# Reshaping a minibinder against an OmpA family protein

An arginine juts from a loop of the target, with a glutamate on one side and a phenylalanine on the other. It offers a binder a positive charge, hydrogen-bond donors and a long stem to lean against, within a site otherwise rich in acidic side chains and small nonpolar patches. The target is an OmpA family protein from a Paracoccaceae bacterium, possibly a single domain of it, and the binder is a helical miniprotein of 73 residues.

Target sequence: MRTETFSDGSTRTFVTRADGVQIVTIRDAFGQVQRRTRIDADGRAVVLIDDTRRFEPIDVTTLPRPTASDLAYRDATNLADLRKVLKAAEARDLGRSFSLNQVREYQEVRDLAPEINLDNITFQTNSAAIQPSEAEQLREIGLLMVDYIAENPREVFLIEGYTDAIGDESYNLLLSDRRAETVALALSEYFGVRGENMVVQGYGERFPLVPTLEAERLNRRVAVRRITGLIQPR

Starting binder sequence: MSRALRKARKQVEDMAEGRRPPNYENQNGIAVLYLVMSPEEREEFVEFARSKLPEDDFEGLMSVVKLRVKEAQ

The predicted pose of the binder on its target:
């Protein structure tokens, strides 16, 4: 891996694989992905993420609200239900696309793509570790992600980490990032999901599913969304 | 002071000092804390936030707070 740092604090990172594929990621001074490009061994480039384009501002009051079906998808675990969730993420002529930063920042934008809650992964308090047997619980979603990426190499999945409000908020933000990273690593190492097709984001205690400051298992979770339909040009 | 108020004040200070961007994500984190405060704590928090933040950042924060309060009703 090679990283170049520019005077404005932005970075460009090069990752070259043994098969000759190169992943180039540009981040701003705050570490936020601005552009990610996959360059195959033939020199052909696929732009996965491009926040350098122009995007209309977000007015959350104009966005469609999740349907009852979208909310029910959180608990999908079997292959048939997971397929339904990923297919539902193709929904909707919204008349626009969104930047990755808008997807990351606005819950109302994220909610346009149904959430899959990875309840099978149980994190201990203050831990981001999972056991190999827990990684096996990712099999069905991991294999589907591989299938989607094989069909369209521009697919992007958001892996979201969350904590409850117990403890220090700044530490919980870091812990949530690490939880999402652990799941993304398991998807890559155990099931072959390409790392460039995943974006990891921790939210700490900022977006609780249940509005409480107490210990809450439902707020300690990792989730996955197929965000391709939100960020790709129409 | 309650845990909610303490956390929210710290996040406002971080925002005012440039350690935390005044974006929607961070405003929502504060709004969630506001929802579990008592009425007296809410009044104290608003005066604190007004005193610490530039006018535009304060107005942005309060627009998100009002949105979450409305949704909780």

All structures and changes in binding described here were computed, and none was measured.

In the starting model, the binder's first helix reached the target loops around Ala165 and Leu213. Its second helix lay across the target's Glu105, the central Arg206 and Phe207, while its fourth helix met Glu108. Each round made one or more substitutions in the best design so far and was judged against that design.

## Round 1: K7R

Lys7, in the binder's first helix, hydrogen-bonded to the backbone of the target's Ala165 and Gly167 and formed a salt bridge with Glu205. Replacing it with arginine was predicted to be harmful, and the starting design stayed.

Arg7 kept the salt bridge and the bond to Ala165 but lost Gly167, and the binder's Arg3 lost its own bond to Ala165. Lysine's compact ammonium tip probably fits this loop better than a broad, flat guanidinium group. Keeping a charge does not necessarily keep the geometry around it.

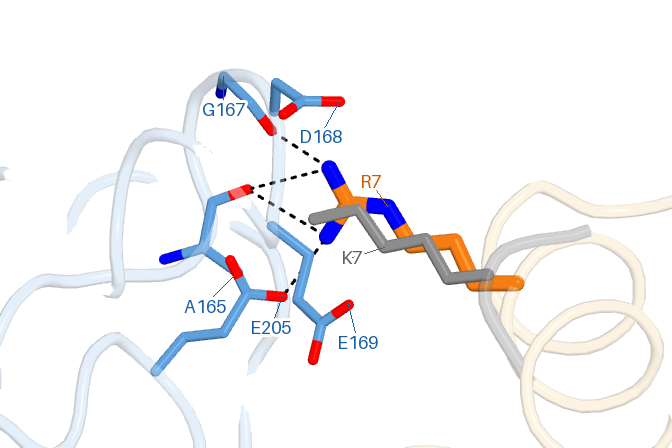
K7R near the target's Ala165, Gly167 and Glu205, with the old side chain in gray, the new one in orange and target residues in blue. Dashes in these pictures mark polar contacts in a single prediction; only those that persist from model to model count as bonds in the text.

## Round 2: A4P/K7Q/G29P

The binder's Ala4 grazed the target's Leu213, Gly29 grazed Arg206, and Lys7 held the backbone bonds and salt bridge just described. Two prolines and a glutamine in their place were predicted to be very harmful.

The variant could not be placed reliably on the target, so its contacts are unknown. Proline lacks the backbone hydrogen that helps hold a helix together, and glutamine lacks lysine's charge. Either could have contributed, and the set was dropped.

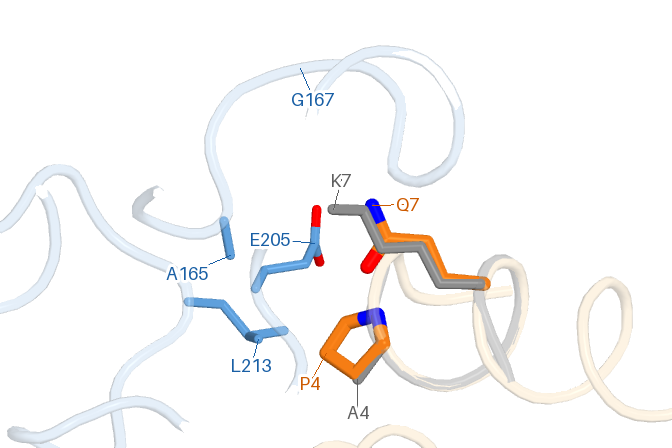
K7Q and A4P, overlaid on the earlier design's pose, near the target's Ala165, Gly167, Glu205 and Leu213.

## Round 3: Q11R/V32A/L33G

Gln11 of the binder rested against the target's Glu169, while Val32 and Leu33 in the second helix covered Pro208 and Leu213, respectively. The combined change was predicted to be severely harmful and was not kept.

No dependable binding arrangement emerged. Arginine looks a natural partner for Glu169, but alanine and glycine remove nonpolar surface, and glycine also loosens helices. Those costs may have hidden whatever Arg11 offered.

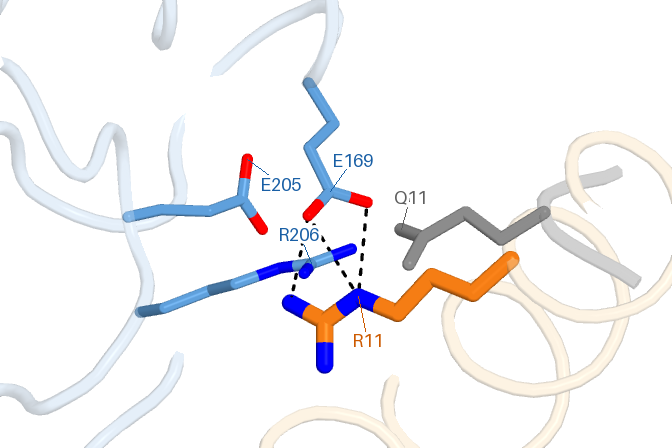
Q11R beside the target's Glu169, Glu205 and Arg206.

## Round 4: K7R/N28Q/L67M

Alongside the lysine-to-arginine swap, this round changed the binder's Asn28, which hydrogen-bonded to the backbone of the target's Arg206 and lay against Phe207, and Leu67, which only brushed Val60 and Glu108. These conservative-looking substitutions were predicted to be very harmful together.

The model left the binder's position uncertain. K7R had already been unfavorable alone, and glutamine's extra carbon may have pushed the amide at position 28 past its backbone partner. The set was discarded.

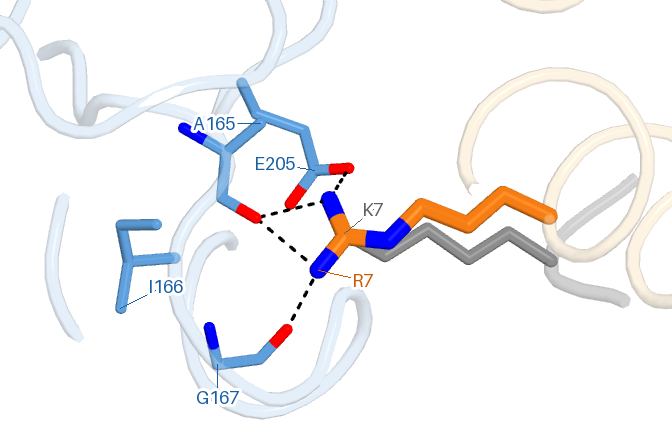
K7R with the target's Ala165, Ile166, Gly167 and Glu205.

## Round 5: R3M/Y24M

The binder's Arg3 bonded to the backbone of the target's Ala165 and Leu213, leaned on Leu213 and paired with Glu214. Tyr24 nestled among the target's Val60, Glu105, Tyr106 and Glu108, hydrogen-bonding to both glutamates. Methionine at both positions was predicted to be strongly harmful, so both original residues stayed.

There was no trustworthy complex to inspect. Methionine can supply nonpolar contact, but it replaces neither arginine's charge nor tyrosine's ring and hydroxyl, so two separate anchors were probably weakened at once.

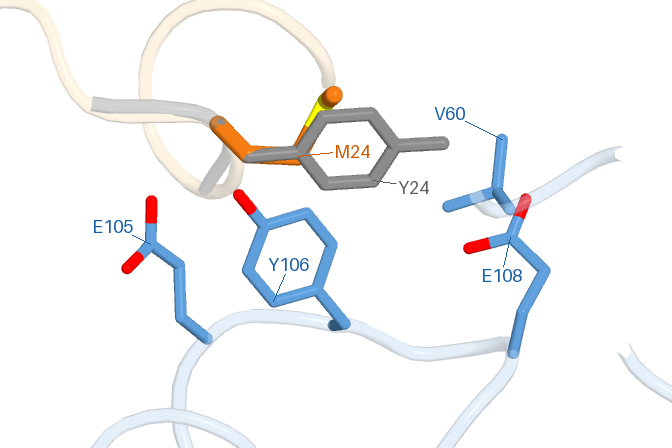
Y24M, overlaid on the earlier design's pose, among the target's Val60, Glu105, Tyr106 and Glu108.

## Round 6: N28I/L67H

The binder's Asn28, bonded to the target's Arg206 backbone and touching Phe207, became isoleucine. Leu67, lightly touching Val60 and Glu108, became histidine. The pair was predicted to be very harmful and was set aside.

Ile28 still met Phe207, but its side chain could not form the hydrogen bond. His67 only skimmed the target's Val60 and Thr61, and the binder's Tyr24 lost contact with Val60. Leaving a backbone group without its partner is a plausible cost, although the disturbance around Tyr24 may also have mattered.

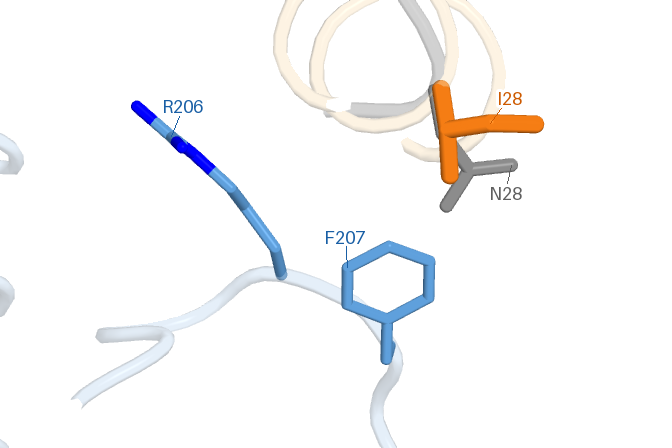
N28I next to the target's Arg206 and Phe207.

## Round 7: R20S/N23F/E25Q

In the binder's loop, Arg20 paired with the target's Glu169 while sitting near the like-charged Arg206, and Asn23 touched Glu105. The binder's Glu25 lay against Glu105, Tyr203, Arg206 and Phe207, forming a salt bridge with Arg206. Changing all three was predicted to be harmful, and the starting design remained.

Phe23 added contact with the target's Phe30, and Gln25 hydrogen-bonded to Glu105 and Arg206. However, Ser20 made no lasting contact, Tyr24 lost part of its hold on both glutamates, and the binder's Glu71 lost a salt bridge with the target's Arg65. The losses apparently outweighed the gains.

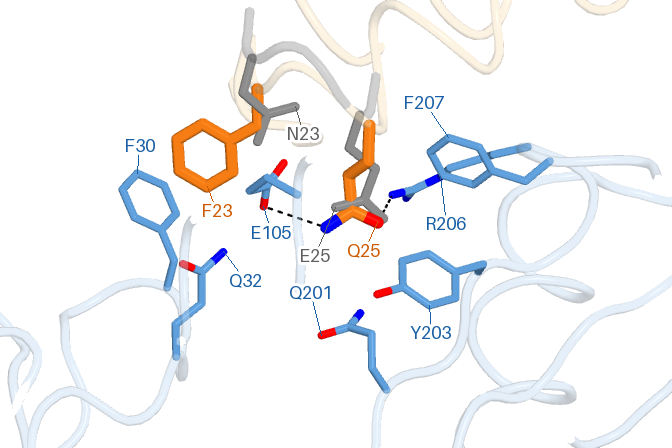
E25Q and N23F with the target's Phe30, Glu105, Tyr203, Arg206 and Phe207.

## Round 8: E25M

Here only the binder's Glu25 changed, trading the acid that paired with the target's Arg206 for methionine. The substitution was predicted to be helpful, and this variant became the best design so far.

Met25 fitted against the same Glu105, Tyr203, Arg206 and Phe207, without the salt bridge. A likely explanation is that the pocket, lined by aromatic rings and the stems of charged residues, suits a long nonpolar chain. Glutamate would have had to shed water there and sit beside another acid. A salt bridge can cost more than it returns.

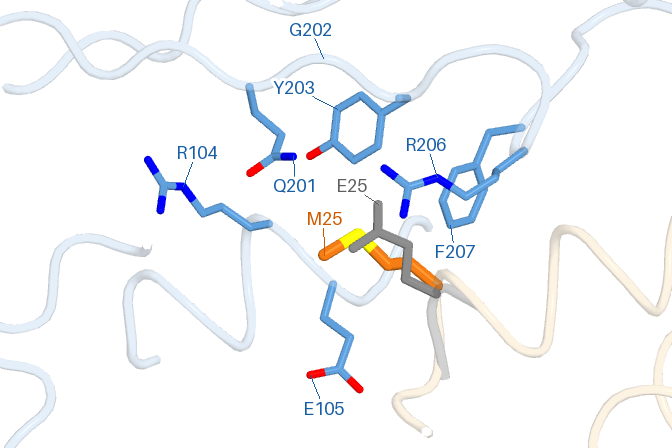
E25M among the target's Glu105, Tyr203, Arg206 and Phe207.

## Round 9: K7Y/R20Y/N23H

The binder's Lys7 and Arg20 formed salt bridges with the target's Glu205 and Glu169, respectively, and Asn23 touched Glu105. Rings at all three positions were predicted to be very harmful, leaving the E25M design in place.

No convincing placement was found. Removing two positive charges opposite an acidic surface probably hurt, and tyrosine is unlikely to reproduce lysine's backbone bonds.

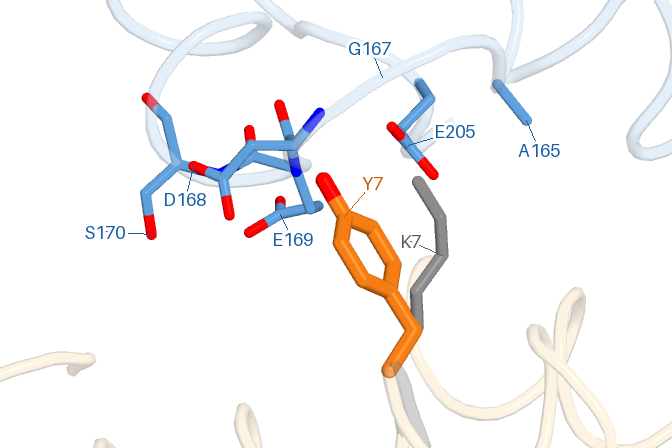
K7Y, overlaid on the earlier design's pose, near the target's Ala165, Gly167, Glu169 and Glu205.

## Round 10: R3S/K7Q/M25H

The binder's Arg3 and Lys7 both gripped the target's backbone around Ala165, and Met25 filled the pocket by Tyr203 and Phe207. Serine, glutamine and histidine in these places were predicted to be severely harmful and were rejected.

The bound arrangement was too uncertain to read. The first helix had lost long, charged hydrogen-bond donors while the pocket received a more polar ring, and the effects cannot be separated.

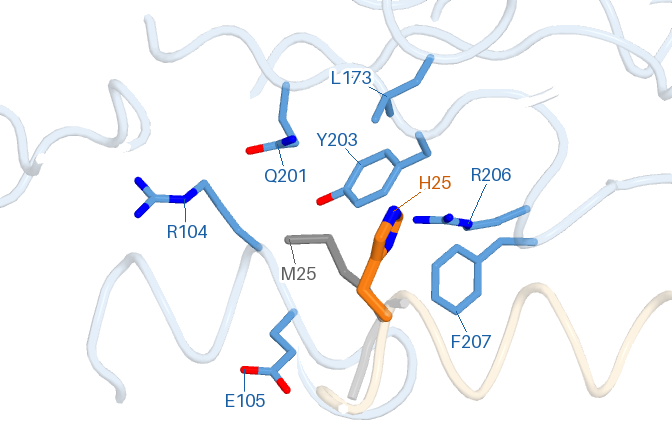
M25H near the target's Glu105, Tyr203, Arg206 and Phe207.

## Round 11: R20Y/P21L/Q27E

Of these binder residues, only Arg20 had a consistent partner, the target's Glu169; Pro21 and Gln27 had none. The combination was predicted to be very harmful and went no further.

Tyr20 replaced the salt bridge with a hydrogen bond, while Leu21 and Glu27 stayed clear of the target. That modest contact change hardly explains so large a drop. A less positive overall charge or a looser loop may have added to it.

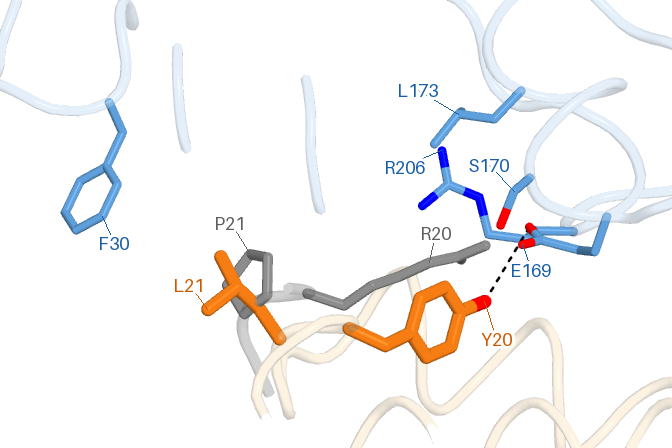
R20Y and P21L near the target's Phe30, Glu169, Ser170 and Arg206.

## Round 12: M25N

The binder's Met25, lying against the target's Glu105, Tyr203, Arg206 and Phe207, was shortened to asparagine. This was predicted to be harmful, so methionine stayed.

Asn25 gained hydrogen bonds to the target's Arg104 backbone and to Glu105, but no longer rested against Arg206. Together with round 8, this suggests that filling the pocket with nonpolar surface matters more than adding polar bonds.

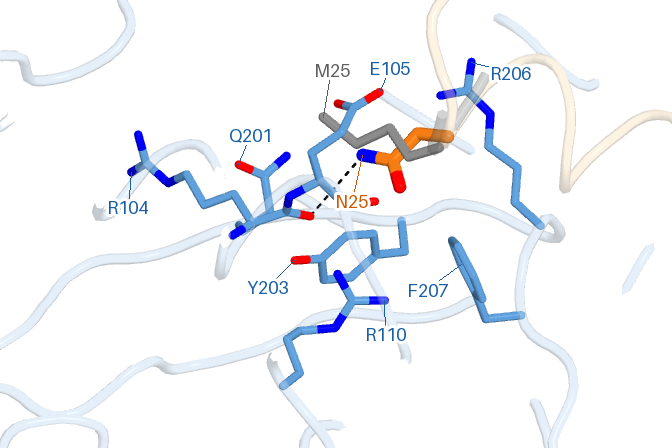
M25N with the target's Arg104, Glu105, Tyr203, Arg206 and Phe207.

## Round 13: K7D/Y24L/V32I

This set altered the binder's Lys7, paired with the target's Glu205; Tyr24, seated between Val60 and Glu108; and Val32, resting on Pro208. It was predicted to be strongly harmful and was not carried forward.

The model gave no reliable fit. Aspartate would put a negative charge near Glu205, and leucine lacks tyrosine's hydrogen-bonding hydroxyl. Little can be learned about the mild change to isoleucine in such company.

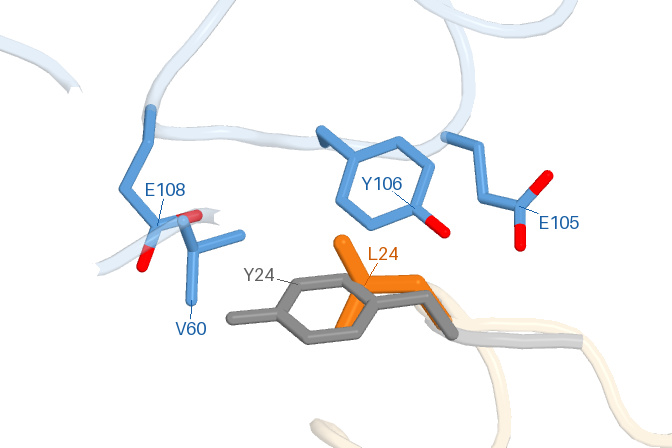
Y24L, overlaid on the earlier design's pose, among the target's Val60, Glu105, Tyr106 and Glu108.

## Round 14: Q11L/V36H

The binder's Gln11 leaned on the target's Glu169, and Val36 touched Leu213. Leucine and histidine were predicted to be helpful together, and they joined Met25 in the best design so far.

Leu11 kept the contact with Glu169, while His36 reached Thr212 as well as Leu213. Leucine favors helices and may sit well against the glutamate's stem, and histidine's ring may cover more of the target's loop. Neither was tried alone, so the credit is shared.

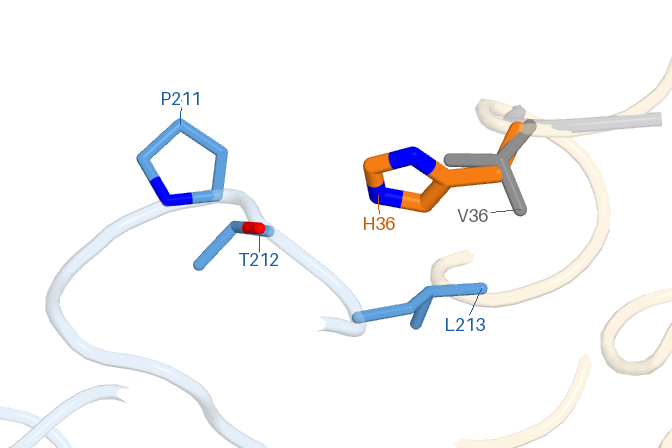
V36H beside the target's Pro211, Thr212 and Leu213.

## Round 15: R68K

Arg68, in the binder's fourth helix, formed a salt bridge with the target's Glu108. Lysine here was predicted to be harmful, and arginine was retained.

Lys68 preserved the bridge, and the binder's Lys7 and Tyr24 even gained contact with Glu205 and Glu108, respectively. The contacts therefore do not explain the result. Arginine's reach and its ability to meet both oxygens of a carboxylate may simply suit this spot better.

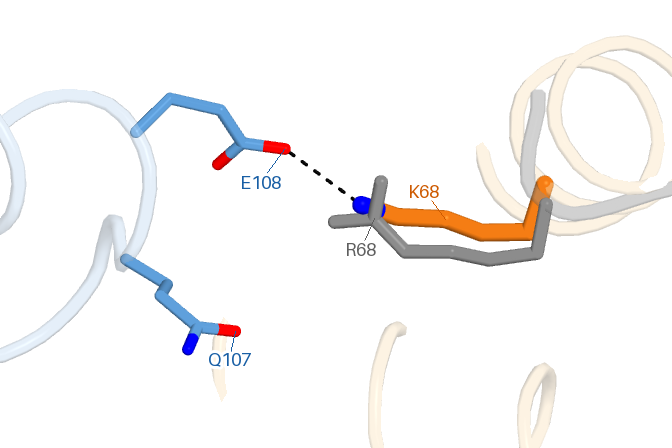
R68K near the target's Gln107 and Glu108.

## Round 16: A4V/V32F

The binder's Ala4 just reached the target's Leu213, and Val32 sat against Pro208. Enlarging both was predicted to be harmful, so the round 14 design stood.

Val4 now pressed on Leu213, Phe32 spread across the target's Pro208, Pro211, Thr212 and Leu213, and Asn23 gained a bond to Glu105. But the binder's Arg3 lost its packing against Leu213, Asn28 its bond to the Arg206 backbone, and His36 its contact with Thr212. The added bulk seems to have displaced well-placed neighbors.

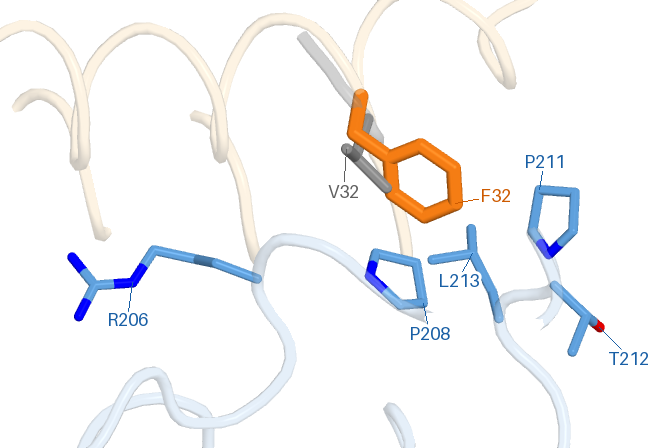
V32F with the target's Pro208, Pro211, Thr212 and Leu213.

## Round 17: R20Y/P21R/E71Q

By now the binder's Arg20 hydrogen-bonded to the target's Ser170 as well as pairing with Glu169, while Pro21 and Glu71 had no persistent contacts. The three substitutions were predicted to be harmful and were dropped.

Arg21 reached the target's Phe30, but Tyr20 only brushed Glu169 and Arg206, and Gln71 only brushed Glu108. Losing Arg20's polar interactions is the likeliest cost, in keeping with the other sets that replaced it.

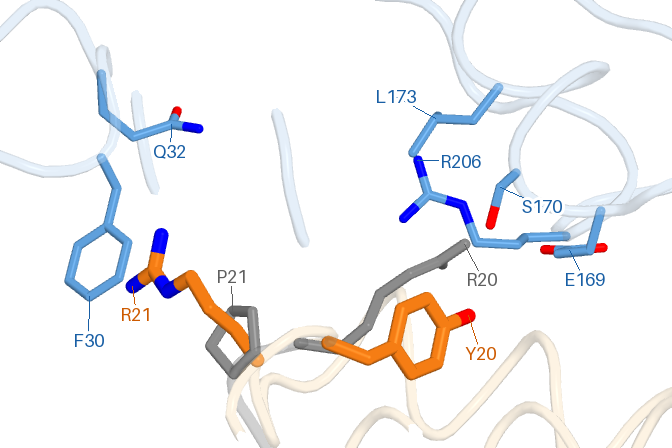
R20Y and P21R near the target's Phe30, Glu169, Ser170 and Arg206.

## Round 18: D14N/P21R/Q27F

None of the binder's Asp14, Pro21 or Gln27 was in regular contact with the target. Changing them to asparagine, arginine and phenylalanine was predicted to be helpful, and all three were kept.

Arg21 formed a salt bridge with the target's Asp28 and lay against Phe30, this time with Arg20 still in place. Asn14 lightly touched Ser170, and Phe27 stayed off the target. The new arginine contacts are the most visible explanation, but removing a negative charge near an acidic surface may also have helped, and no variant isolated either effect.

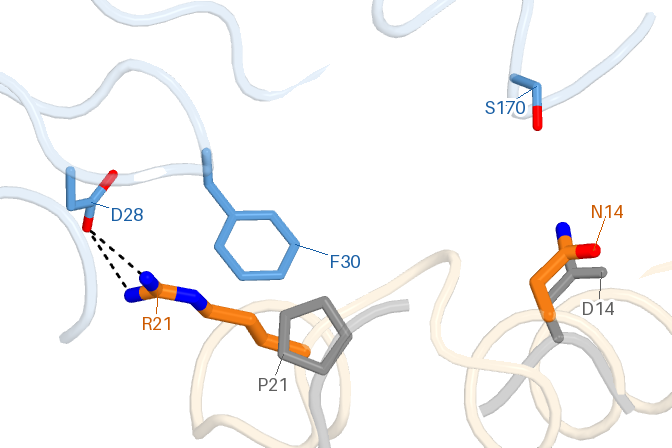
P21R and D14N with the target's Asp28, Phe30 and Ser170.

## The resulting design

The best design overall came from round 18 and carried Q11L/D14N/P21R/E25M/Q27F/V36H. It was predicted to bind far better than the starting design, with a confidently modelled interface.

Final binder sequence: MSRALRKARKLVENMAEGRRRPNYMNFNGIAVLYLHMSPEEREEFVEFARSKLPEDDFEGLMSVVKLRVKEAQ

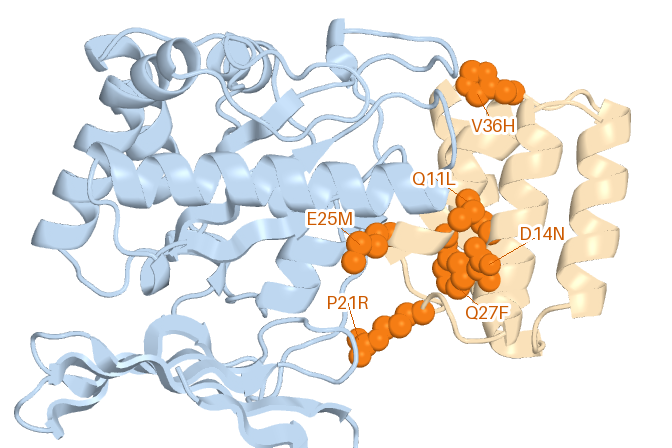
The whole final complex, with the target in pale blue, the binder in pale orange and the side chains that differ from the start as orange spheres.

## What this target wants from a binder

The predictions favored positive side chains facing the target's acids: binder Arg3 by Glu214, Lys7 by Glu205, Arg20 by Glu169, Arg21 by Asp28 and Arg68 by Glu108. Shape mattered as well as charge, since single substitutions favored lysine at position 7 and arginine at position 68.

At the center, they favored the long, nonpolar Met25 against the target's Tyr203, Arg206 and Phe207, over either glutamate or asparagine. Around it, the binder kept Tyr24 reaching Glu108, Asn26 bonded to Arg206, and Asn28 bonded to that arginine's backbone. Moderate side chains at binder positions 32, 33 and 36 covered the target's Pro208, Thr212 and Leu213, and Leu11 rested on Glu169. The evidence for these surrounding positions came from combined substitutions or from modelled contacts alone.

The predictions disfavored sets that removed the basic anchors or backbone hydrogen bonds, put proline or glycine into the helices, or crowded the patch around the target's Leu213. Added contacts were favored when the established ones survived alongside them.